Side-chain replacements in an antibody Fv against HARBI1

An aspartate in a loop, offering both a negative charge and backbone hydrogen-bonding groups, marked the site on the putative nuclease HARBI1 from Clupeocephala. All structures and binding effects described here were inferred by computation, not observed.

Target sequence: MCPSGFPNVIGAIDCTHVPIKAPPGPNEGDFVNRKGFHSVNVQMVCDSMFHITNVEAKWPGSVHDSRIFRESHLCTLFERGDFDGILLGDRGYACRQYFMTPFPEPNPGPQTRYNAALARTRARIEMTFGQLKGRFQCLKSLRVAPDRACDIIVACAILHNIATIRKERTPVVGVQPDDDLQPVHLDQPSGRAARDRIVEHHFSI

Starting Fv: VH: QVQLKESGPGLVAPSQSLSITCTVSGFPLRFYRVNWVRQPPGKGLEWLGMIDNQGVAYYNSALKSRLSISKDNSKSQVFLKMNSLHTDDTARYYCARNGSYRLRYWGQGTTLTVSS VL: DIQMTQSPASLSASVGETVTITCRASGNVDYFLAWYQQKQGKSPQLLVYYLSSLADGVPSRFSGSGSGTQYSLKINSLQPEDFGSYYCQHSDFTSWTFGGGTKLEIK

Co-folded model of the target and the binder:
């Protein structure tokens, strides 16, 4: 059974910024994100059980989510066919055959239902970030060098999964709004075709 | 390493039932769909059916009344059952792992002969 | 269900030639087409997926193309190891369909 309405979902993907202290030296600016603070930009994938199934913690805060995915080992594995199913992301990612993103201006009816179901299902990754940062307060501001910050982030993700498997209480924290969208021309035509087929098969009543 | 291996009875009489097992390794079965494909001697490939990661099976419409696909995730096994065998069911039977609209990983196949 | 009609059923060619195998679909298959090679006595091997993407390790002399209901696999500069059978394949969420196959024999 697929409670999201989507077929064969592997996970929801997004990035979160983990604040760090300004690193010394000439590369400080690489870590300044669009909101003006120093961070590491961390890609994560979660499943329907709120388990973190992939972590990419090595990118300075100035790097966009779409580039992190495109250059990730995860992207390489998907392109090789090492996974069976789809990732769900926001409009900041390019639509691909295995990577579903929302319509920027959906037509009423099936496309609107697709976007609503996508947003509902993607809420899991945002809730996962909130759970992670709620449980591990150090992730709200890491006062260490970027390399050590990345190690701490991965350790916290592992401990989050242990806590989630044991069904420990999970706090609900606020969702961070993000209006920084990628241009539509980055979508693959074959990705848009796959999205249209999902709309036809699963969201057309 | 991803591997699939089919095992079955080899020889079965007409009107009897077939049971073939696909044993997989190198990946967790619960996250992947698995297909069954057969090939009669000297003929082409024929898709029989698929079982998804949630255990829901889908079948070739021409054969669906005779087919049953199931799995046991804890044993890493997928099962194909076919009833009311004919000599036309003589073929090599393969299991293959799904991946994003493609079948990258195939078993070696097992031969079934339906003969009296 | 989409039906796939493959032509020719059999093809003979010399090493170094360029050959084209055609697959006609009963409806629009878009990017959901794959090609497989099967050598005598062996399991099928994936060549092309998503219409035109080469699987790992497949030489660049292979290429897939097409649109609408007509699709092709092209093999440039044919090599001795290319003989065997070739199958197109369409997939949907609930069903998969193979073409009838093309036997490629090297003269």
């Amino acid at each position: 059974m697929c409670p999201s309405g989507f077929p064969n979902v592997i996970g929801a993907i997004d990035c979160t910024h983990v604040p760090i202290k300004a690193p010394p030296g000439p590369n400080e600016g690489d870590f300044v994100n669009r909101k003006g603070f120093h961070s590491v930009n961390v890609q994560m994938v979660c499943d329907s059980m709120f388990h973190i199934t992939n972590v990419e913690a090595k990118w300075p805060g100035s790097v966009h989510d779409s580039r992190i995915f495109r250059e990730s080992h995860l992207c390489t594995l998907f392109e090789r066919g090492d996974f069976d199913g789809i990732l769900l992301g926001d409009r900041g990612y390019a639509c691909r055959q295995y990577f579903m993103t929302p319509f920027p201006e959906p037509n009423p009816g099936p496309q609107t239902r697709y976007n609503a179901a996508l947003a509902r299902t993607r809420a899991r990754i945002e809730m996962t970030f909130g759970q992670l940062k709620g449980r591990f307060q150090c992730l709200k501001s890491l006062r260490v060098a970027p390399d050590r910050a990345c190690d701490i982030i991965v350790a916290c993700a592992i401990l989050h999964n242990i806590a989630t498997i044991r069904k420990e209480r999970t706090p609900v924290v606020g969702v961070q709004p993000d209006d920084d969208l990628q241009p539509v021309h980055l979508d693959q035509p074959s990705g848009r075709a796959a999205r249209d087929r999902i709309v036809e098969h699963h969201f057309s009543i | 390493q991803v591997q699939l291996k089919e095992s079955g009875p080899g020889l079965v009489a007409p009107s009897q039932s077939l049971s073939i097992t696909c044993t997989v390794s190198g990946f967790p079965l619960r996250f992947y769909r698995v297909n069954w494909v057969r090939q009669p001697p000297g003929k082409g490939l024929e898709w029989l059916g698929m079982i998804d990661n949630q255990g829901v099976a889908y079948y070739n419409s021409a054969l669906k009344s005779r087919l049953s696909i199931s799995k046991d995730n804890s044993k890493s096994q997928v099962f194909l059952k076919m009833n009311s065998l004919h000599t036309d069911d003589t073929a090599r039977y393969y299991c293959a792992r799904n991946g994003s609209y493609r079948l990258r990983y195939w078993g070696q196949g097992t031969t079934l002969t339906v003969s009296s | 269900d989409i039906q796939m009609t493959q032509s020719p059923a059999s093809l003979s060619a010399s090493v170094g030639e360029t050959v084209t195998i055609t697959c006609r679909a009963s409806g629009n298959v878009d990017y959901f087409l794959a090609w497989y090679q099967q050598k005598q006595g062996k399991s099928p091997q994936l060549l092309v997926y998503y219409l035109s993407s080469l699987a790992d390790g497949v030489p660049s002399r292979f290429s897939g193309s097409g649109s609408g209901t007509q699709y092709s696999l092209k093999i440039n500069s044919l090599q001795p190891e290319d003989f065997g059978s070739y199958y197109c394949q369409h997939s949907d969420f609930t069903s998969w369909t193979f073409g009838g196959g093309t036997k490629l024999e090297i003269k």

Binder residues are prefixed VH or VL, and unprefixed residues belong to the target. Numbering runs sequentially along each chain rather than following an antibody scheme. Each variant was built on, and compared with, the template: the best design up to that point.

1. VL F32L and VL Y49F were made together. In CDR-L1, VL F32 had packed against helical A193, A194 and R197, while framework VL Y49 had hydrogen-bonded to the E79 backbone. Against the target, the variant was predicted to perform far worse than the template. No reliable binding pose emerged. Losing either the aromatic ring or the hydroxyl could have been responsible.

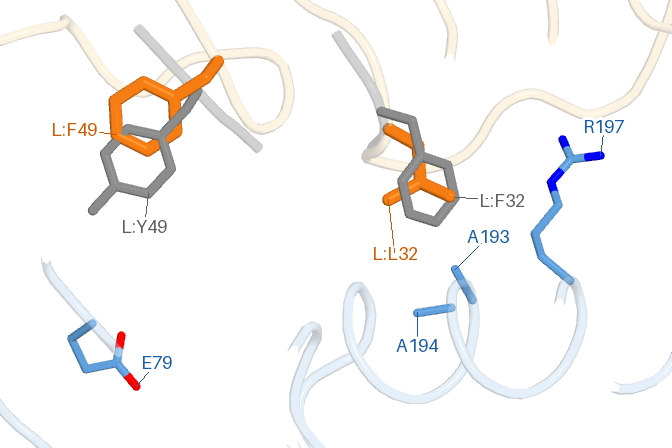
VL F32L and VL Y49F near E79, A193, A194 and R197, with old side chains gray, new ones orange and target residues blue. These views use one predicted model apiece and draw its polar contacts as dashes; the text goes by what most predictions agree on, which may be fewer bonds.

2. VL Y31L was paired with VL D92Y. VL Y31 had rested on P189, S190 and A193; VL D92, in CDR-L3, had only grazed R197 and H201. Compared with the template, the variant was expected to bind far more weakly. Its placement was uncertain. Leucine may have covered the helix poorly, or tyrosine may have crowded a basic patch better suited to aspartate.

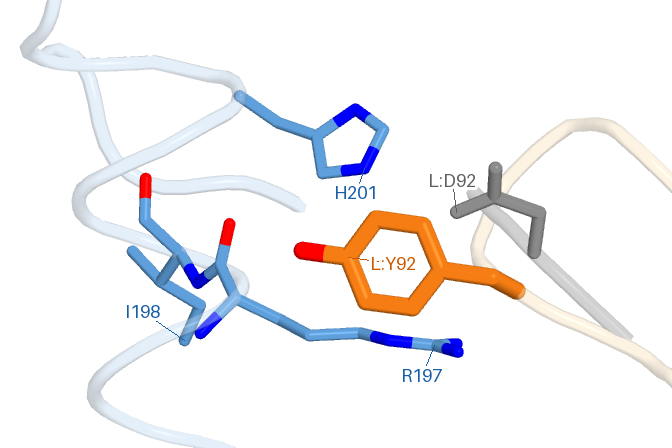
VL D92Y, laid onto the template's pose, beside R197, I198 and H201.

3. VH G99V accompanied VL D92R. VH G99, in CDR-H3, had lightly touched G81, F83 and D84, and VL D92 had lain at the edge of R197 and H201. With these replacements, predicted binding came out far weaker than for the template. The model found no convincing complex. Branched valine could have crowded the target loop, and arginine could have been repelled by R197.

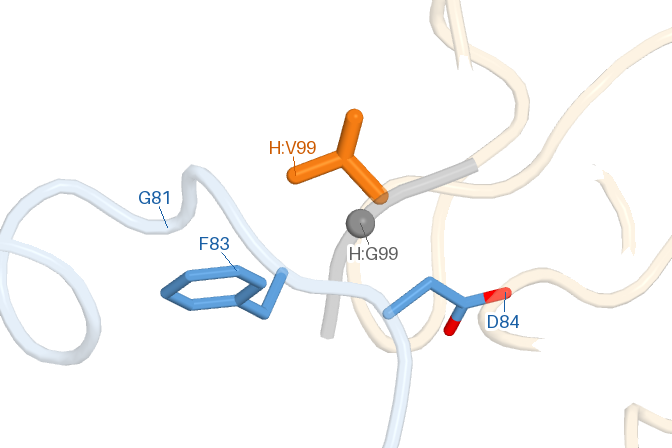
VH G99V beside G81, F83 and D84.

4. VH Y32F was combined with VH N53Q. In CDR-H1, VH Y32 had packed on F83 and D84 and hydrogen-bonded to the D82 backbone; in CDR-H2, VH N53 had scarcely reached N8. The modelled effect was a large improvement in binding, and the variant became the template. VH F32 gave up the hydrogen bond but packed along D82, F83 and D84. VH Q53 lay against N8 and hydrogen-bonded to both the side chain and backbone of D84. Glutamine's extra methylene plausibly brought its amide within reach, although neither replacement was tested alone.

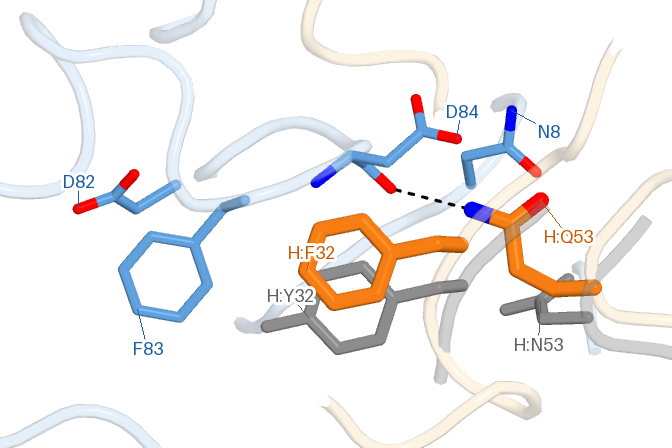
VH Y32F and VH N53Q with N8, D82, F83 and D84.

5. The replacements were VH Y58S, VH N98Q and VH S100N. VH Y58 had made no lasting contact, VH N98 had packed on D84, and VH S100 had brushed F83, D84, G85 and Y98. The binder showed a loss in predicted affinity relative to the template. VH N100 gained hydrogen bonds with D84 and G85, but VH Q98 hardly touched D84, and VH S58 made no steady contact. Looser packing on D84, or an indirect effect of VH S58, may have outweighed the new bonds.

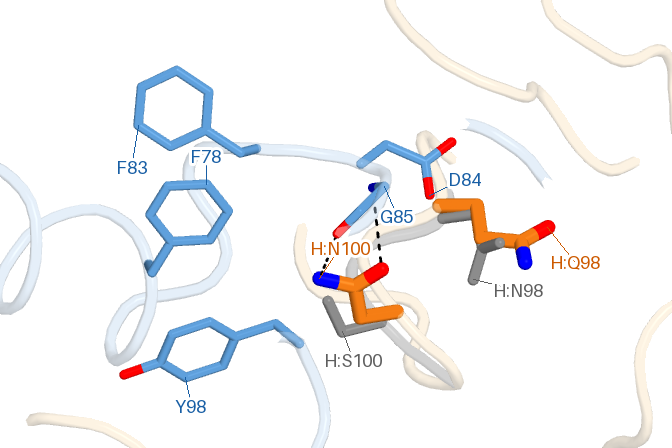
VH S100N and VH N98Q near F83, D84, G85 and Y98.

6. VH Q54F was made with VL F32Y. VH Q54 had been marginally in contact with N8, and VL F32 had packed on A193, A194 and R197. In the model, the variant performed far worse than the template. It could not be positioned with confidence. An added hydroxyl may have fitted badly against the alanines, though the new ring at VH 54 was also a possible cause.

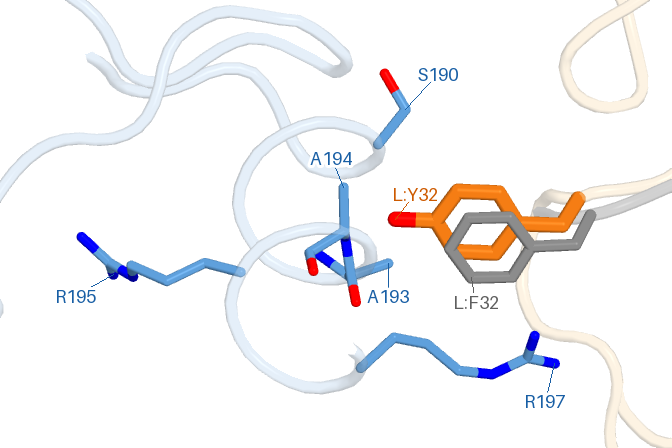
VL F32Y, laid onto the template's pose, near A193, A194 and R197.

7. VH Y105Q and VL D30N altered peripheral residues that had skimmed D82 and A193, respectively. Set against the template, the variant was predicted to bind more weakly. Both new residues remained peripheral, so their own contacts did not explain the result. Elsewhere, VH Q53 gained a hydrogen bond to N8 but lost its packing there and its bond to the D84 side chain, which may have mattered.

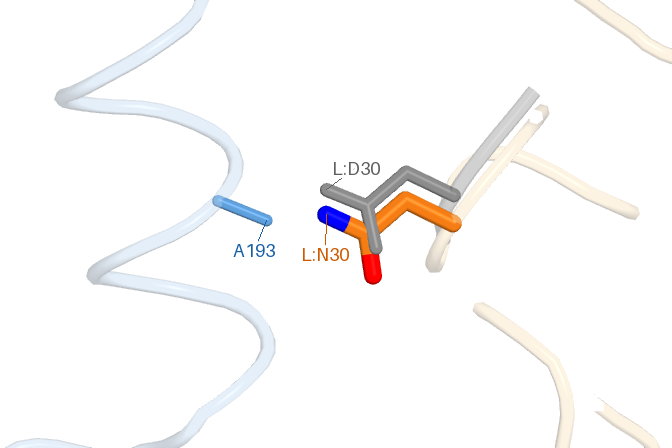
VL D30N beside A193.

8. VH Q54E, VH G99R and VL D56A were introduced together. The original residues had made only glancing contacts: VH Q54 with N8, VH G99 with G81 and F83, and VL D56 with R80. Computed binding came out far weaker than for the template. No dependable pose was obtained. Arginine may have been too large for the space beside G81, but the other charge changes could also have contributed.

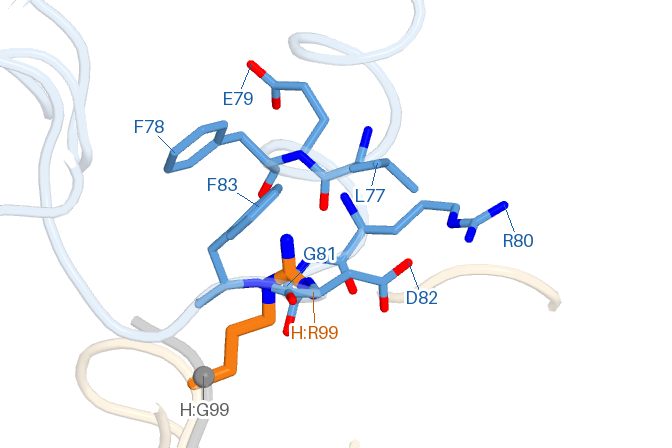
VH G99R, laid onto the template's pose, near R80, G81, D82 and F83.

9. VH S100Y was paired with VL Y50I. VH S100 had lightly met F83, D84, G85 and Y98, while VL Y50, in CDR-L2, had packed on Q97. The pair improved predicted binding and was carried forward in the template. VH Y100 hydrogen-bonded to D84 through its backbone and spread across D84, G85, I86, Q97 and Y98. VL I50 kept the contact with Q97. Broader coverage was a likely benefit, but could not be separated from the change in VL.

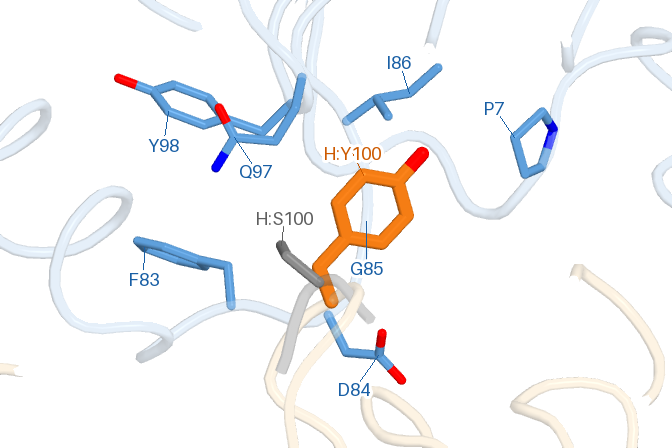
VH S100Y with D84, G85, I86, Q97 and Y98.

10. VH G99L accompanied VL Y31R. VH G99 had grazed G81, F83 and D84, and VL Y31 had covered P189, S190 and A193. The binder showed a large loss in modelled affinity relative to the template. VH L99 packed on G81 and D84, whereas VL R31 retained only P189. Despite some new contacts elsewhere, hydrogen bonds from VH Q53 to the D84 side chain and from VH R102 to the E79 backbone disappeared. Leucine may have displaced the loop, and flexible arginine was probably a poor substitute for a flat ring.

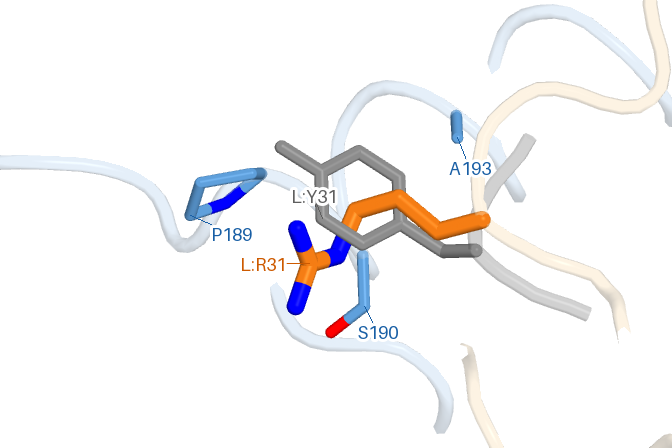
VL Y31R beside P189, S190 and A193.

11. The reversion VH F32Y was combined with VH Y100N. VH F32 had packed on D82, F83 and D84; VH Y100 had covered D84, G85, I86, Q97 and Y98, with a backbone bond to D84. The variant was predicted to perform on par with the template, which was retained. VH Y32 recovered its bond to the D82 backbone. VH N100 packed only on D84 and G85 but hydrogen-bonded to the F83 and G85 backbones. Polar bonds may have compensated for the lost coverage.

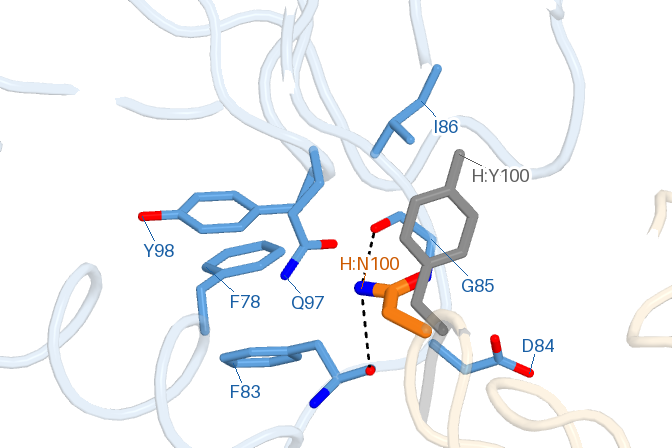
VH Y100N near F83, D84, G85, I86, Q97 and Y98.

12. The replacements were VH G99A, VH Y100N and VL I50S. VH G99 had brushed G81, F83 and D84, VH Y100 had lain across D84 to I86 and Q97 and Y98, and VL I50 had packed on Q97. The variant was expected to bind more tightly than the template, and took its place. VH A99 packed on G81, VH N100 hydrogen-bonded to F83, D84 and G85, and VL S50 hydrogen-bonded to Q97. An unfavorable approach of VH R104 to R80 also vanished. A methyl group may have fitted where larger side chains had not, though the credit belonged to the set.

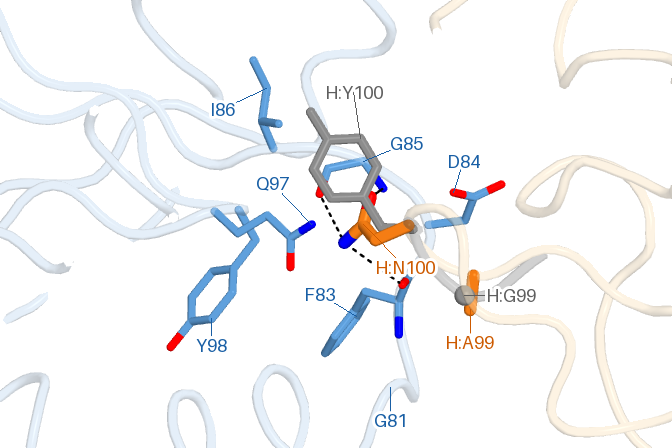
VH Y100N and VH G99A with G81, F83, D84 and G85.

13. VH N100Y, VL F32E and VL D56N were made together. VH N100 had bonded to F83, D84 and G85, VL F32 had packed on A193, A194 and R197, and VL D56 had just reached R80. Predicted binding came out weaker than for the template. VH Y100 reached I86 and Q97 but lost the F83 and G85 bonds, while VL N56 stayed peripheral. VL E32 formed a salt bridge with R197 and a hydrogen bond with Q97, yet left the alanines, and VL H90 lost its bond to R197. The charge pair apparently did not repay these losses.

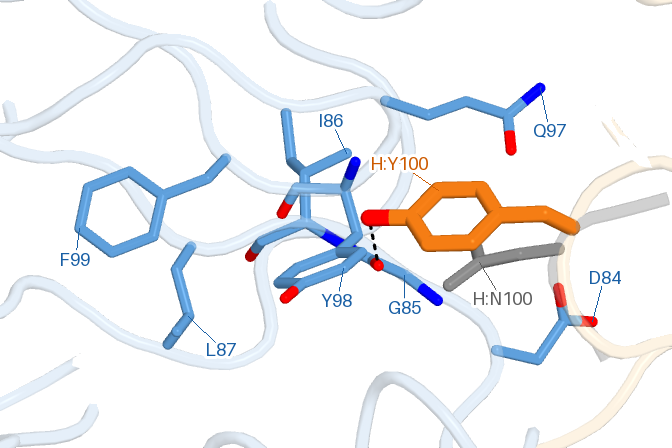
VH N100Y near D84, G85, I86 and Q97.

14. VH F31L was paired with VH A99D. VH F31 had scarcely touched D84, and VH A99 had packed on G81. The computed effect was to reduce binding relative to the template. The new residues kept similar contacts, and VH R104 gained a salt bridge with D82. However, VH R97 and VH N100 lost their bonds to the G81 and F83 backbones, and VH Q53 no longer packed on N8. A carboxylate may have disturbed this already acidic loop.

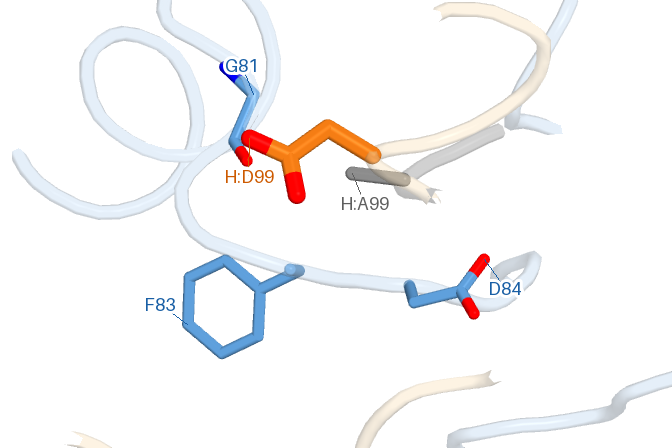
VH A99D beside G81, F83 and D84.

Variant 12 was the best overall, with a confidently modelled interface and far better predicted binding than the starting Fv. It carried VH Y32F, VH N53Q, VH G99A, VH S100N and VL Y50S.

Final Fv: VH: QVQLKESGPGLVAPSQSLSITCTVSGFPLRFFRVNWVRQPPGKGLEWLGMIDQQGVAYYNSALKSRLSISKDNSKSQVFLKMNSLHTDDTARYYCARNANYRLRYWGQGTTLTVSS VL: DIQMTQSPASLSASVGETVTITCRASGNVDYFLAWYQQKQGKSPQLLVYSLSSLADGVPSRFSGSGSGTQYSLKINSLQPEDFGSYYCQHSDFTSWTFGGGTKLEIK

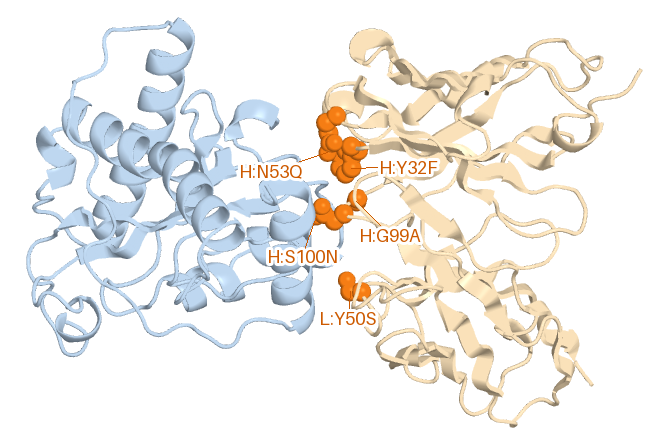
The whole final complex, with the target pale blue, the binder pale orange and side chains that differ from the start as orange spheres.

The predictions favored a polar network around D84: a salt bridge from VH R33, glutamine at VH 53 reaching N8 and D84, and an aromatic ring at VH 32. Asparagine at VH 100 bonded to the neighboring backbone, although tyrosine was also accommodated. VH R97, VH R102 and VH R104 held the backbone from E79 to G81, and serine at VL 50 suited Q97. On the helical surface from P189 to H202, the favored residues were aromatic: VL Y31, VL F32 and the never-varied VL F93, with VL H90 and VL S91 bonding to R197.

The changes to avoid, always tested alongside others, were anything larger than alanine at VH 99, replacement of VL Y31 or VL F32, and tyrosine or arginine in place of VL D92. New salt bridges did not improve predicted binding when existing packing and hydrogen bonds were lost with them.